Engineer: The target is a HEAT repeat domain-containing protein from Gammaproteobacteria, possibly just one domain of it. The site is a mostly helical surface where acidic side chains lie among aromatic and aliphatic ones. The binder is a 64-residue minibinder.

Target sequence: MRPEDKNDIFQKFEAWMGDSENSNWTAYSSELVAKVVLCDFSADDWIKLAATVLSKAEYWQQRCIVSLGENRSPEAIEIIKLILMQSSYFDARTIAIYELDWAEVAIESKYTPAIIEIINSTPYEDVEPELKSLLAKSQASTD

Starting binder: RIGGYFDNYRRRRALERVMRENPGASEEELYRIYRRRLERKGLLDEDETEEEVYDLFRYARRRR

In silico complex, binder last:
């Protein structure tokens, strides 16, 4: 097996994320990426993803977050938290809250300001249960 | 905004909430609840056929 074949898993991940908003992405894609691609990530692959995700376009970050949420490994959860705190895209940060809430992971109180910011910027009728639930979890944290 | 990736994501999560809240409901009952919630939230695309919406619903149920 050639070295480039061993490194193909990150390239496969990038191929799934696509090269444009209009590239093929379906309701089933995130589960497949989580099961077939992210499960094979090495430590170096996770470091590379963490180092590059914030530079990606909005559609890429959104697809990435939902794939990470399906995977739910500790490395995936940390990248979702990174996106919540530092992404420039409001919708990506909001999806990160949904994914963290559905993952049922502990969330430290240092994330509370970011969650409040997202809720306050969301029209009242669009504030769905996951946003309030993660806020409450972060406020109840004993970190 | 409406009809973009985030709206489609919200539709998937709405289905998952309906399933969690109604663990004994039949497929037909779950679909009725799901569709009504999408309608109230403005997440029902006029151009989507009933079958397209139902296919998304069936996919999420199989994953459970």
């Amino acid at each position: 097996m050639r070295p480039e074949d061993k490194n193909d898993i990150f390239q496969k991940f990038e191929a799934w994320m696509g090269d444009s908003e209009n590239s093929n992405w379906t309701a089933y894609s995130s589960e497949l990426v989580a099961k077939v691609v992210l499960c094979d990530f090495s430590a170096d692959d996770w470091i590379k993803l963490a180092a590059t995700v914030l530079s990606k376009a909005e559609y890429w970050q959104q697809r990435c977050i939902v794939s990470l949420g399906e995977n739910r490994s500790p490395e995936a959860i940390e990248i979702i938290k990174l996106i919540l705190m530092q992404s420039s895209y409001f919708d990506a940060r909001t999806i990160a809250i949904y994914e963290l809430d559905w993952a049922e992971v502990a969330i430290e109180s240092k994330y509370t300001p970011a969650i409040i910011e997202i809720i306050n910027s969301t029209p009242y009728e669009d504030v769905e249960p996951e946003l309030k639930s993660l806020l409450a979890k972060s406020q109840a944290s004993t970190d | 905004r409406i009809g973009g990736y985030f709206d489609n994501y919200r539709r998937r999560r709405a289905l998952e909430r309906v399933m969690r809240e109604n663990p004994g409901a039949s497929e037909e009952e779950l679909y009725r609840i799901y569709r009504r919630r999408l309608e109230r939230k403005g997440l029902l695309d006029e151009d989507e056929t009933e079958e397209e919406v139902y296919d998304l619903f069936r996919y999420a149920r199989r994953r459970r």

Analyst: All structures and effects on binding here come from a computer model, and none is measured.

Engineer: Step 1 is p.Tyr9Trp. In the binder's first helix, Tyr9 rests against target Val66, Ile95, Tyr98 and Glu99, and hydrogen-bonds to Glu99. Can you help me understand the predicted effect on recognition?

Analyst: Predicted recognition suffers badly, and the model finds no reliable placement for the binder. Tryptophan is bulkier and lacks the hydroxyl, so it probably fits poorly and loses the bond to Glu99. The starting design remains the parent sequence.

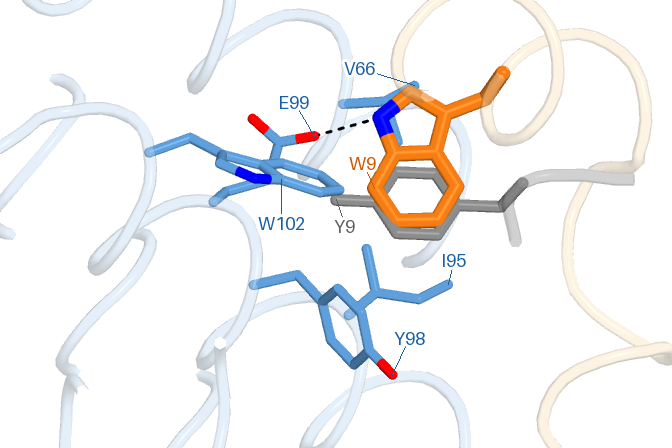
Substitution p.Tyr9Trp near target Val66, Ile95, Tyr98 and Glu99, with the old side chain gray, the new one orange and target residues blue. Each close-up shows one of several predicted models, with close polar atoms joined by dashes; only those that persist from model to model count as bonds in the text.

Engineer: Step 2 is p.Phe6Tyr/p.Arg20Phe, both in the first helix. Phe6 touches target Asp91, Thr94, Ile95 and Tyr98, and Arg20 leans on target Trp102. Is predicted binding worse or better?

Analyst: Much worse, with no dependable docking, so the pair is dropped. An added hydroxyl may be costly to bury, and phenylalanine removes a positive charge facing an acidic target. Either could be responsible.

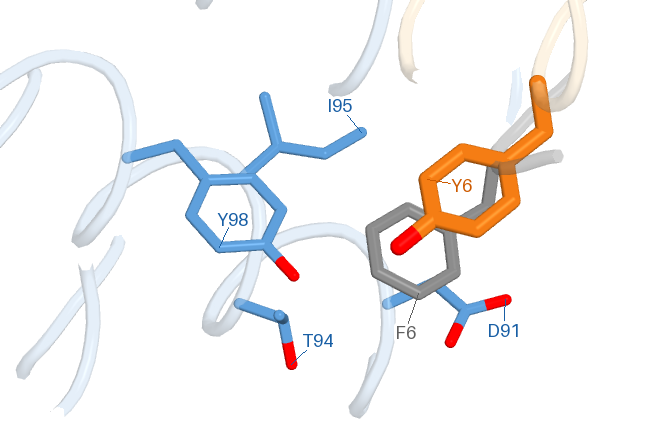
Substitution p.Phe6Tyr beside target Asp91, Thr94, Ile95 and Tyr98.

Engineer: For step 3, rate p.Tyr9Arg/p.Arg17Lys. Tyr9 has its contacts around target Ile95 and Glu99. Further along that helix, Arg17 forms salt bridges with target Glu128 and Glu130 and touches Pro129.

Analyst: Very harmful, most likely, and the parent sequence stands. The modelled complex becomes uncertain. Lysine keeps the charge at 17, whereas arginine at 9 puts a charge against hydrophobic residues. I suspect the latter, though the two aren't separated.

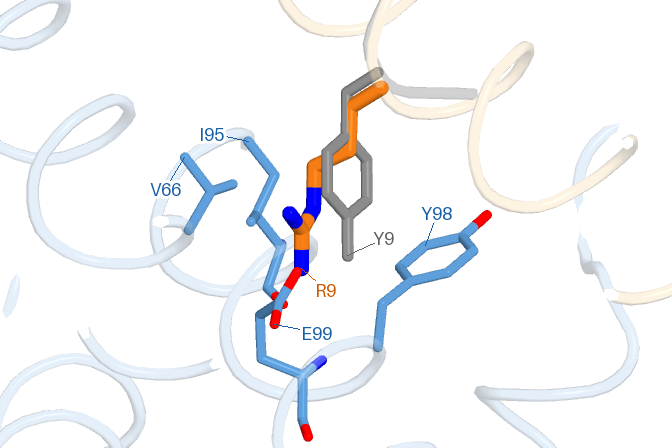
Substitution p.Tyr9Arg, with the variant laid onto the earlier design's pose, near target Val66, Ile95, Tyr98 and Glu99.

Engineer: Step 4 is p.Phe6Leu alone, replacing the ring that lies across target Asp91, Thr94, Ile95 and Tyr98. Is predicted binding impaired?

Analyst: Yes, it's impaired, and leucine isn't kept. It reaches Asp91 and Ile95 but misses Thr94 and Tyr98, and binder Arg13 also leaves Tyr98. Hydrophobicity alone seems insufficient here, perhaps because a broad, flat ring covers the surface better.

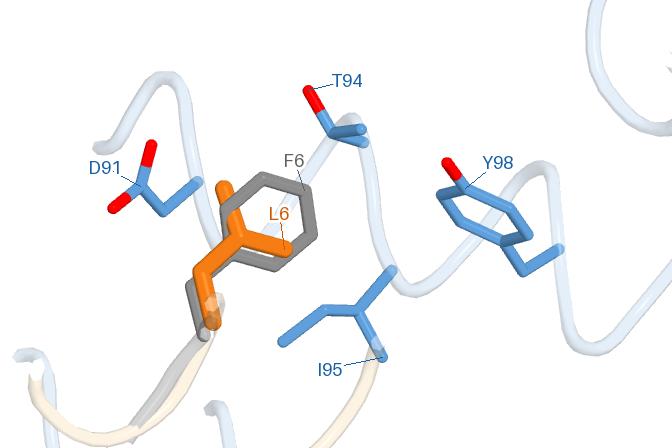
Substitution p.Phe6Leu with target Asp91, Thr94, Ile95 and Tyr98.

Engineer: Step 5 is p.Tyr5Leu/p.Leu56Ile. Tyr5, in the first helix, sits against target Gln62 and Ile95. Leu56, in the third, has no lasting contact. Does this sacrifice predicted binding strength?

Analyst: Yes, a great deal, and no convincing complex emerges, so we keep the parent sequence. Losing the ring at 5 is a plausible cause, although isoleucine, branched close to the backbone, might also disturb the third helix.

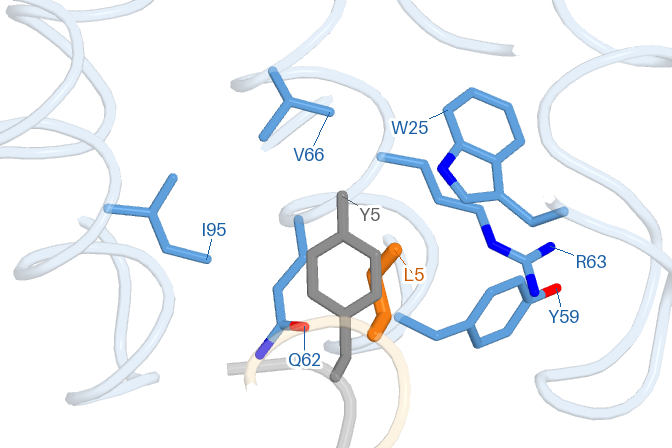
Substitution p.Tyr5Leu among target Trp25, Gln62, Arg63, Val66 and Ile95.

Engineer: Step 6 is p.Arg13Met/p.Arg17Pro/p.Lys41Arg. In the first helix, Arg13 lies on target Tyr98 and Trp102 and pairs with Glu99, while Arg17 pairs with target Glu128 and Glu130. Lys41, in the second helix, only grazes target Glu125 and Glu128. Is recognition compromised in the model?

Analyst: Yes, severely. The binder has no trustworthy predicted position, and the set is discarded. It removes positive charges facing glutamates and puts proline inside a helix, either of which could explain the result.

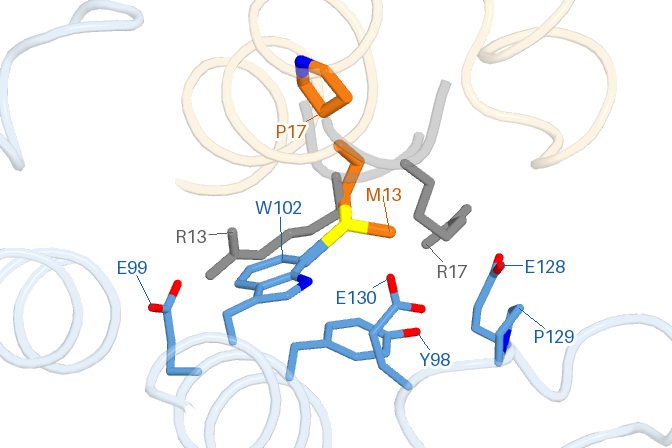
Substitutions p.Arg13Met/p.Arg17Pro near target Tyr98, Glu99, Trp102, Glu128 and Glu130.

Engineer: Step 7 is p.Ile2Arg/p.Tyr5Phe/p.Glu16Arg. Ile2 is in a loop with no steady contact, Tyr5 meets target Gln62 and Ile95, and Glu16, in the first helix, touches target Trp102. What happens to predicted recognition?

Analyst: It improves, and this becomes the parent sequence. Arg2 makes no steady contact either, but Phe5 extends its packing to target Trp25, Arg63 and Val66. Arg16 keeps Trp102 and pairs with target Glu99, though it comes near the like charge of target Arg72. Binder Arg13 gains a salt bridge to target Glu128, while binder Phe6 loses much of its packing. A less polar ring and better charge matching may both help, but neither is isolated.

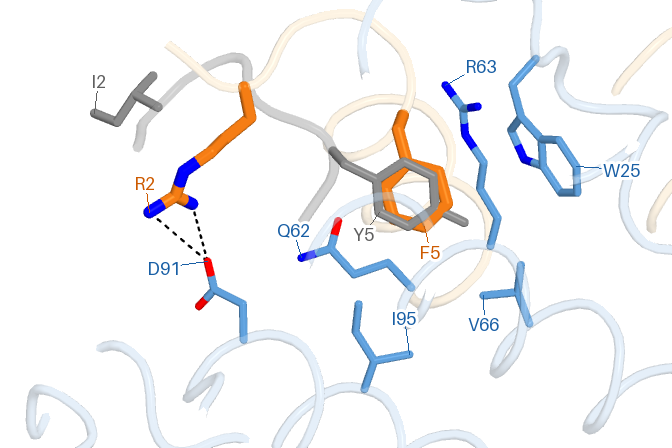
Substitutions p.Tyr5Phe/p.Ile2Arg with target Trp25, Gln62, Arg63, Val66, Asp91 and Ile95.

Engineer: Step 8 is p.Arg37Tyr, at a second-helix position with no persistent target contact. Does predicted binding come out worse or better?

Analyst: Worse, so Arg37 stays. Tyr37 hydrogen-bonds to target Glu128, but the binder shifts. Its Arg13 loses target Glu128 and Tyr98, and its Arg12 loses target Glu99. Those losses may outweigh the new bond and the packing that binder Phe6 recovers.

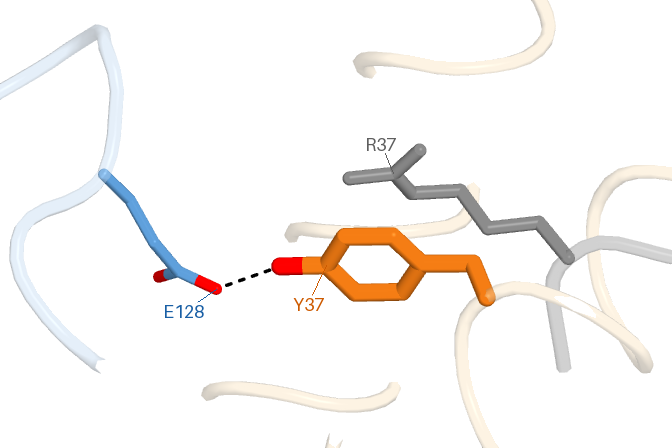
Substitution p.Arg37Tyr and target Glu128.

Engineer: How do you rate step 9, p.Arg63Lys? The binder's Arg63, in the third helix, forms salt bridges with target Glu31 and Glu70 and sits near target Lys35.

Analyst: Beneficial, most likely, by the prediction, and it joins the parent sequence. Lys63 touches both glutamates and keeps the salt bridge with Glu70, without the close approach to Lys35. Binder Arg16 also clears target Arg72, and binder Arg12 gains a hydrogen bond to the backbone of target Val66. Reduced repulsion may more than repay the lost bridge to Glu31.

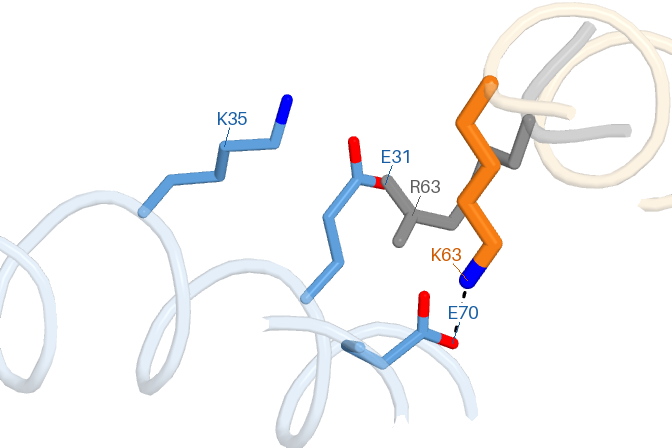
Substitution p.Arg63Lys among target Glu31, Lys35 and Glu70.

Engineer: Step 10 is p.Arg20Tyr/p.Tyr59His. Arg20 now lies on target Trp102 and binds the side chain and backbone of target Asp101. Tyr59, in the third helix, rests on target Tyr28 and hydrogen-bonds to Glu31. Does the model show impaired binding?

Analyst: Yes, greatly impaired, and neither is kept. The binder moves and Tyr20 makes no stable contact. His59 touches target Ala27 and Tyr28 and bonds to the Ala27 backbone, but loses Glu31. Giving up interactions with acidic residues at both positions probably contributes.

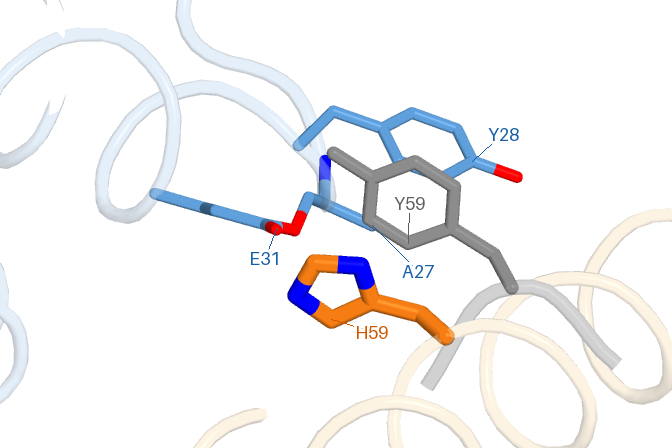
Substitution p.Tyr59His, with the old binder laid onto the new pose, near target Ala27, Tyr28 and Glu31.

Engineer: Step 11 is p.Phe6Asn/p.Arg20Tyr/p.Tyr59Trp. In this parent sequence Phe6 touches target Gln62, Arg20 holds target Asp101 and Trp102, and Tyr59 holds target Tyr28 and Glu31. Is predicted strength sacrificed?

Analyst: Yes, heavily, so the parent sequence is unchanged. Asn6 only brushes Gln62, Tyr20 again finds no partner, and Trp59 keeps the packing without the hydrogen bond. Every variant with an aromatic residue at 20 has fared badly, but always alongside other substitutions, so the blame is uncertain.

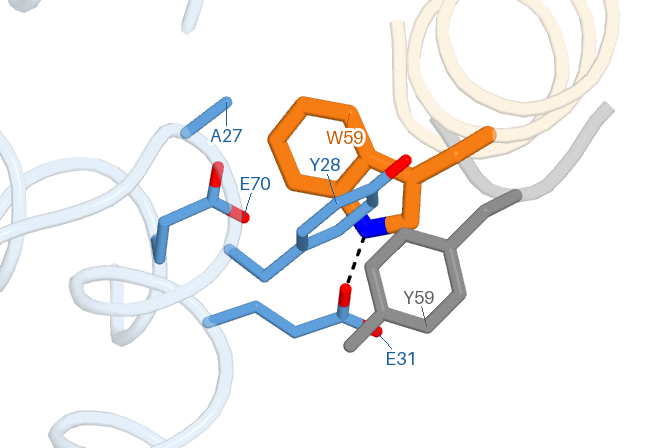
Substitution p.Tyr59Trp beside target Ala27, Tyr28, Glu31 and Glu70.

Engineer: Step 12 is p.Arg1Lys/p.Arg13Thr/p.Lys63Ile. Arg1, in the opening loop, has no steady contact. Arg13 touches target Tyr98 and pairs with Glu128, and Lys63 touches target Glu31 and pairs with Glu70. Does this compromise predicted recognition?

Analyst: Yes, by a wide margin, and it's set aside. Lys1 stays free, Thr13 retains Tyr98 but no salt bridge, and Ile63 hardly reaches the glutamates. Short, uncharged side chains seem ill suited to these acidic surroundings, though their separate effects are unknown.

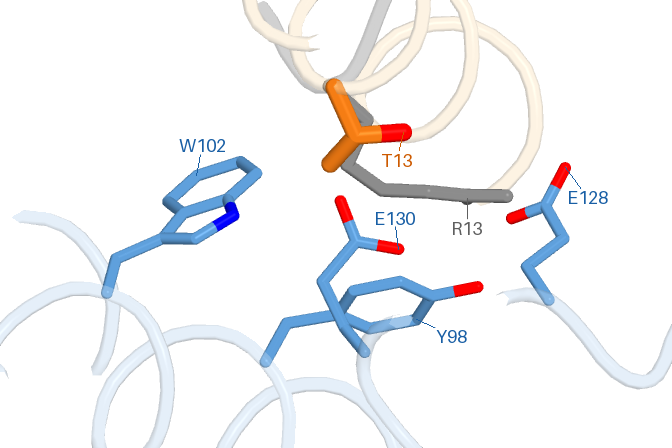
Substitution p.Arg13Thr near target Tyr98, Trp102, Glu128 and Glu130.

Engineer: Step 13 is p.Arg1Trp/p.Phe5Tyr. Arg1 has no regular partner, while Phe5 nestles among target Trp25, Gln62, Arg63, Val66 and Ile95. How does predicted recognition respond?

Analyst: It suffers, and the pair isn't adopted. Trp1 settles on target Thr94 and Ile95 and makes a backbone hydrogen bond to Asp91, but Tyr5 keeps only Trp25. The hydroxyl may hinder close packing, consistent with step 7, or Trp1 may compete for Ile95.

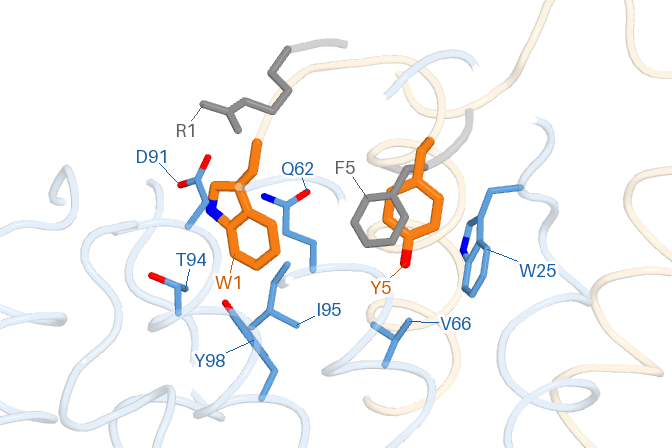
Substitutions p.Phe5Tyr/p.Arg1Trp with target Trp25, Gln62, Val66, Asp91, Thr94 and Ile95.

Engineer: Step 14 is p.Arg13Lys/p.Arg16Gln. Arg13 lies on target Tyr98 and pairs with Glu128, while Arg16 lies on target Trp102 and pairs with Glu99. Is predicted binding worse or better?

Analyst: Better, and this is the new parent sequence. The binder shifts, with Lys13 taking over Glu99 and packing against Tyr98 and Trp102. Gln16 stays on Trp102. Binder Phe6 regains target Thr94 and Ile95, though binder Phe5 leaves target Trp25 and binder Arg12 loses hydrogen bonds. Neutral glutamine may leave Glu99 free for lysine, but the credit belongs to the pair.

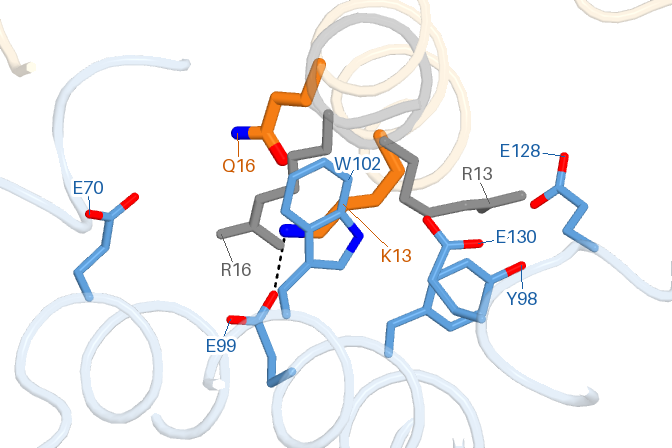
Substitutions p.Arg13Lys/p.Arg16Gln near target Tyr98, Glu99, Trp102 and Glu128.

Engineer: Step 15 applies p.Arg37Tyr to this parent sequence, where Arg37 still has no lasting contact. What's your rating?

Analyst: Neutral, most likely, in the model, so it isn't carried forward. Tyr37 again hydrogen-bonds to target Glu128, and binder Arg17 loses its packing on target Glu130. Unlike in step 8, position 13 has no salt bridge with Glu128 to lose, which may explain the milder result.

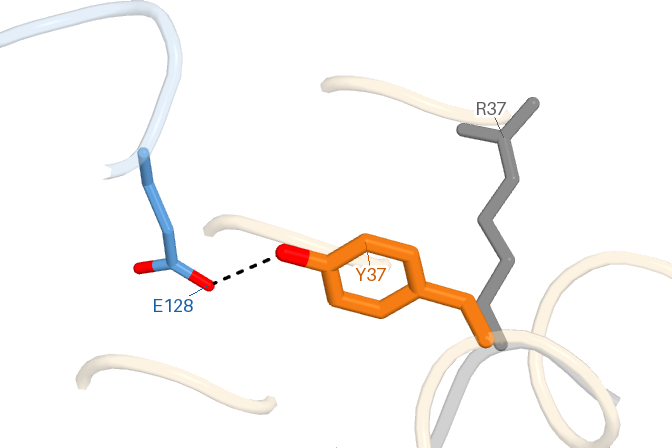
Substitution p.Arg37Tyr beside target Glu128.

Engineer: Step 16 is p.Leu38Ile/p.Val53Ala, in the second and third helices. Neither original residue has steady contact with the target. Is predicted binding impaired?

Analyst: No, it's essentially preserved, and the parent sequence stays. Neither replacement engages the target, which probably explains why so little changes.

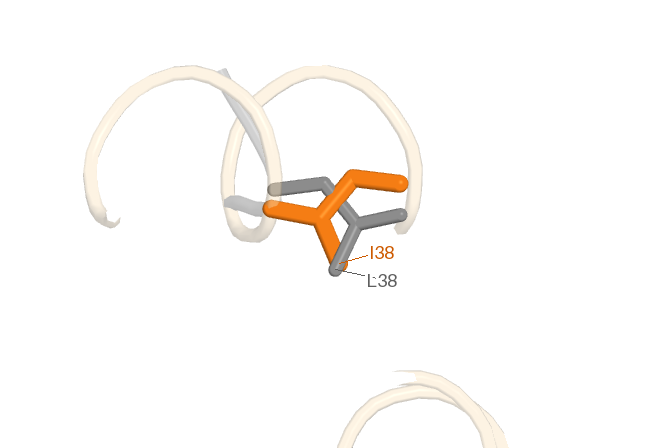
Substitution p.Leu38Ile, with no target residue close enough to be drawn.

Engineer: Which design comes out best overall?

Analyst: The one from step 14, carrying p.Ile2Arg/p.Tyr5Phe/p.Arg13Lys/p.Arg16Gln/p.Arg63Lys. Its interface is confidently modelled, and its predicted binding is far better than at the start.

Final binder: RRGGFFDNYRRRKALQRVMRENPGASEEELYRIYRRRLERKGLLDEDETEEEVYDLFRYARRKR

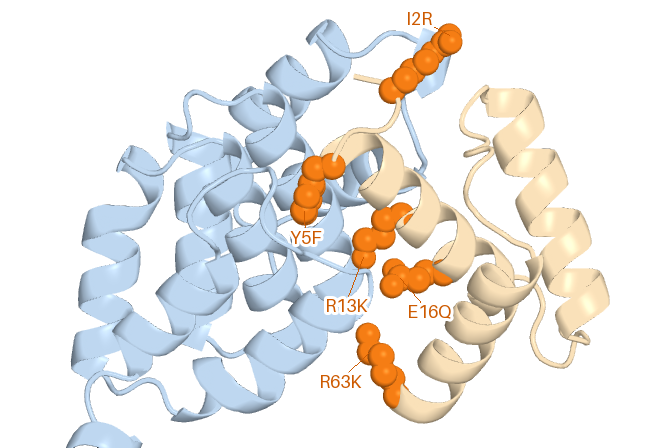
The whole final complex, with the target pale blue, the binder pale orange and side chains that differ from the start as orange spheres.

Engineer: So what does this target want from a binder?

Analyst: The predictions favor a first helix with aromatic residues at one end and positive charges further along. Binder Phe5, Phe6 and Tyr9 cover the target's patch around Val66 and Ile95, with Tyr9 also bonding to target Glu99. Binder Arg10, Lys13 and Arg17 meet target Asp126, Glu99, Glu128 and Glu130, while binder Lys13, Gln16 and Arg20 lie against target Trp102. From the third helix, Leu56 and Tyr59 rest on target Tyr28, Tyr59 bonds to target Glu31, and Lys63 pairs with target Glu70.

The clearest things to avoid are tryptophan at binder position 9, leucine at 6 and arginine rather than lysine at 63. Combined substitutions also argue, less firmly, against hydroxyls at 5 and 6, uncharged residues at 13 and 63, proline at 17, aromatics at 20 and replacing Tyr59. New contacts at the edge bring no predicted gain when established ones are lost in exchange.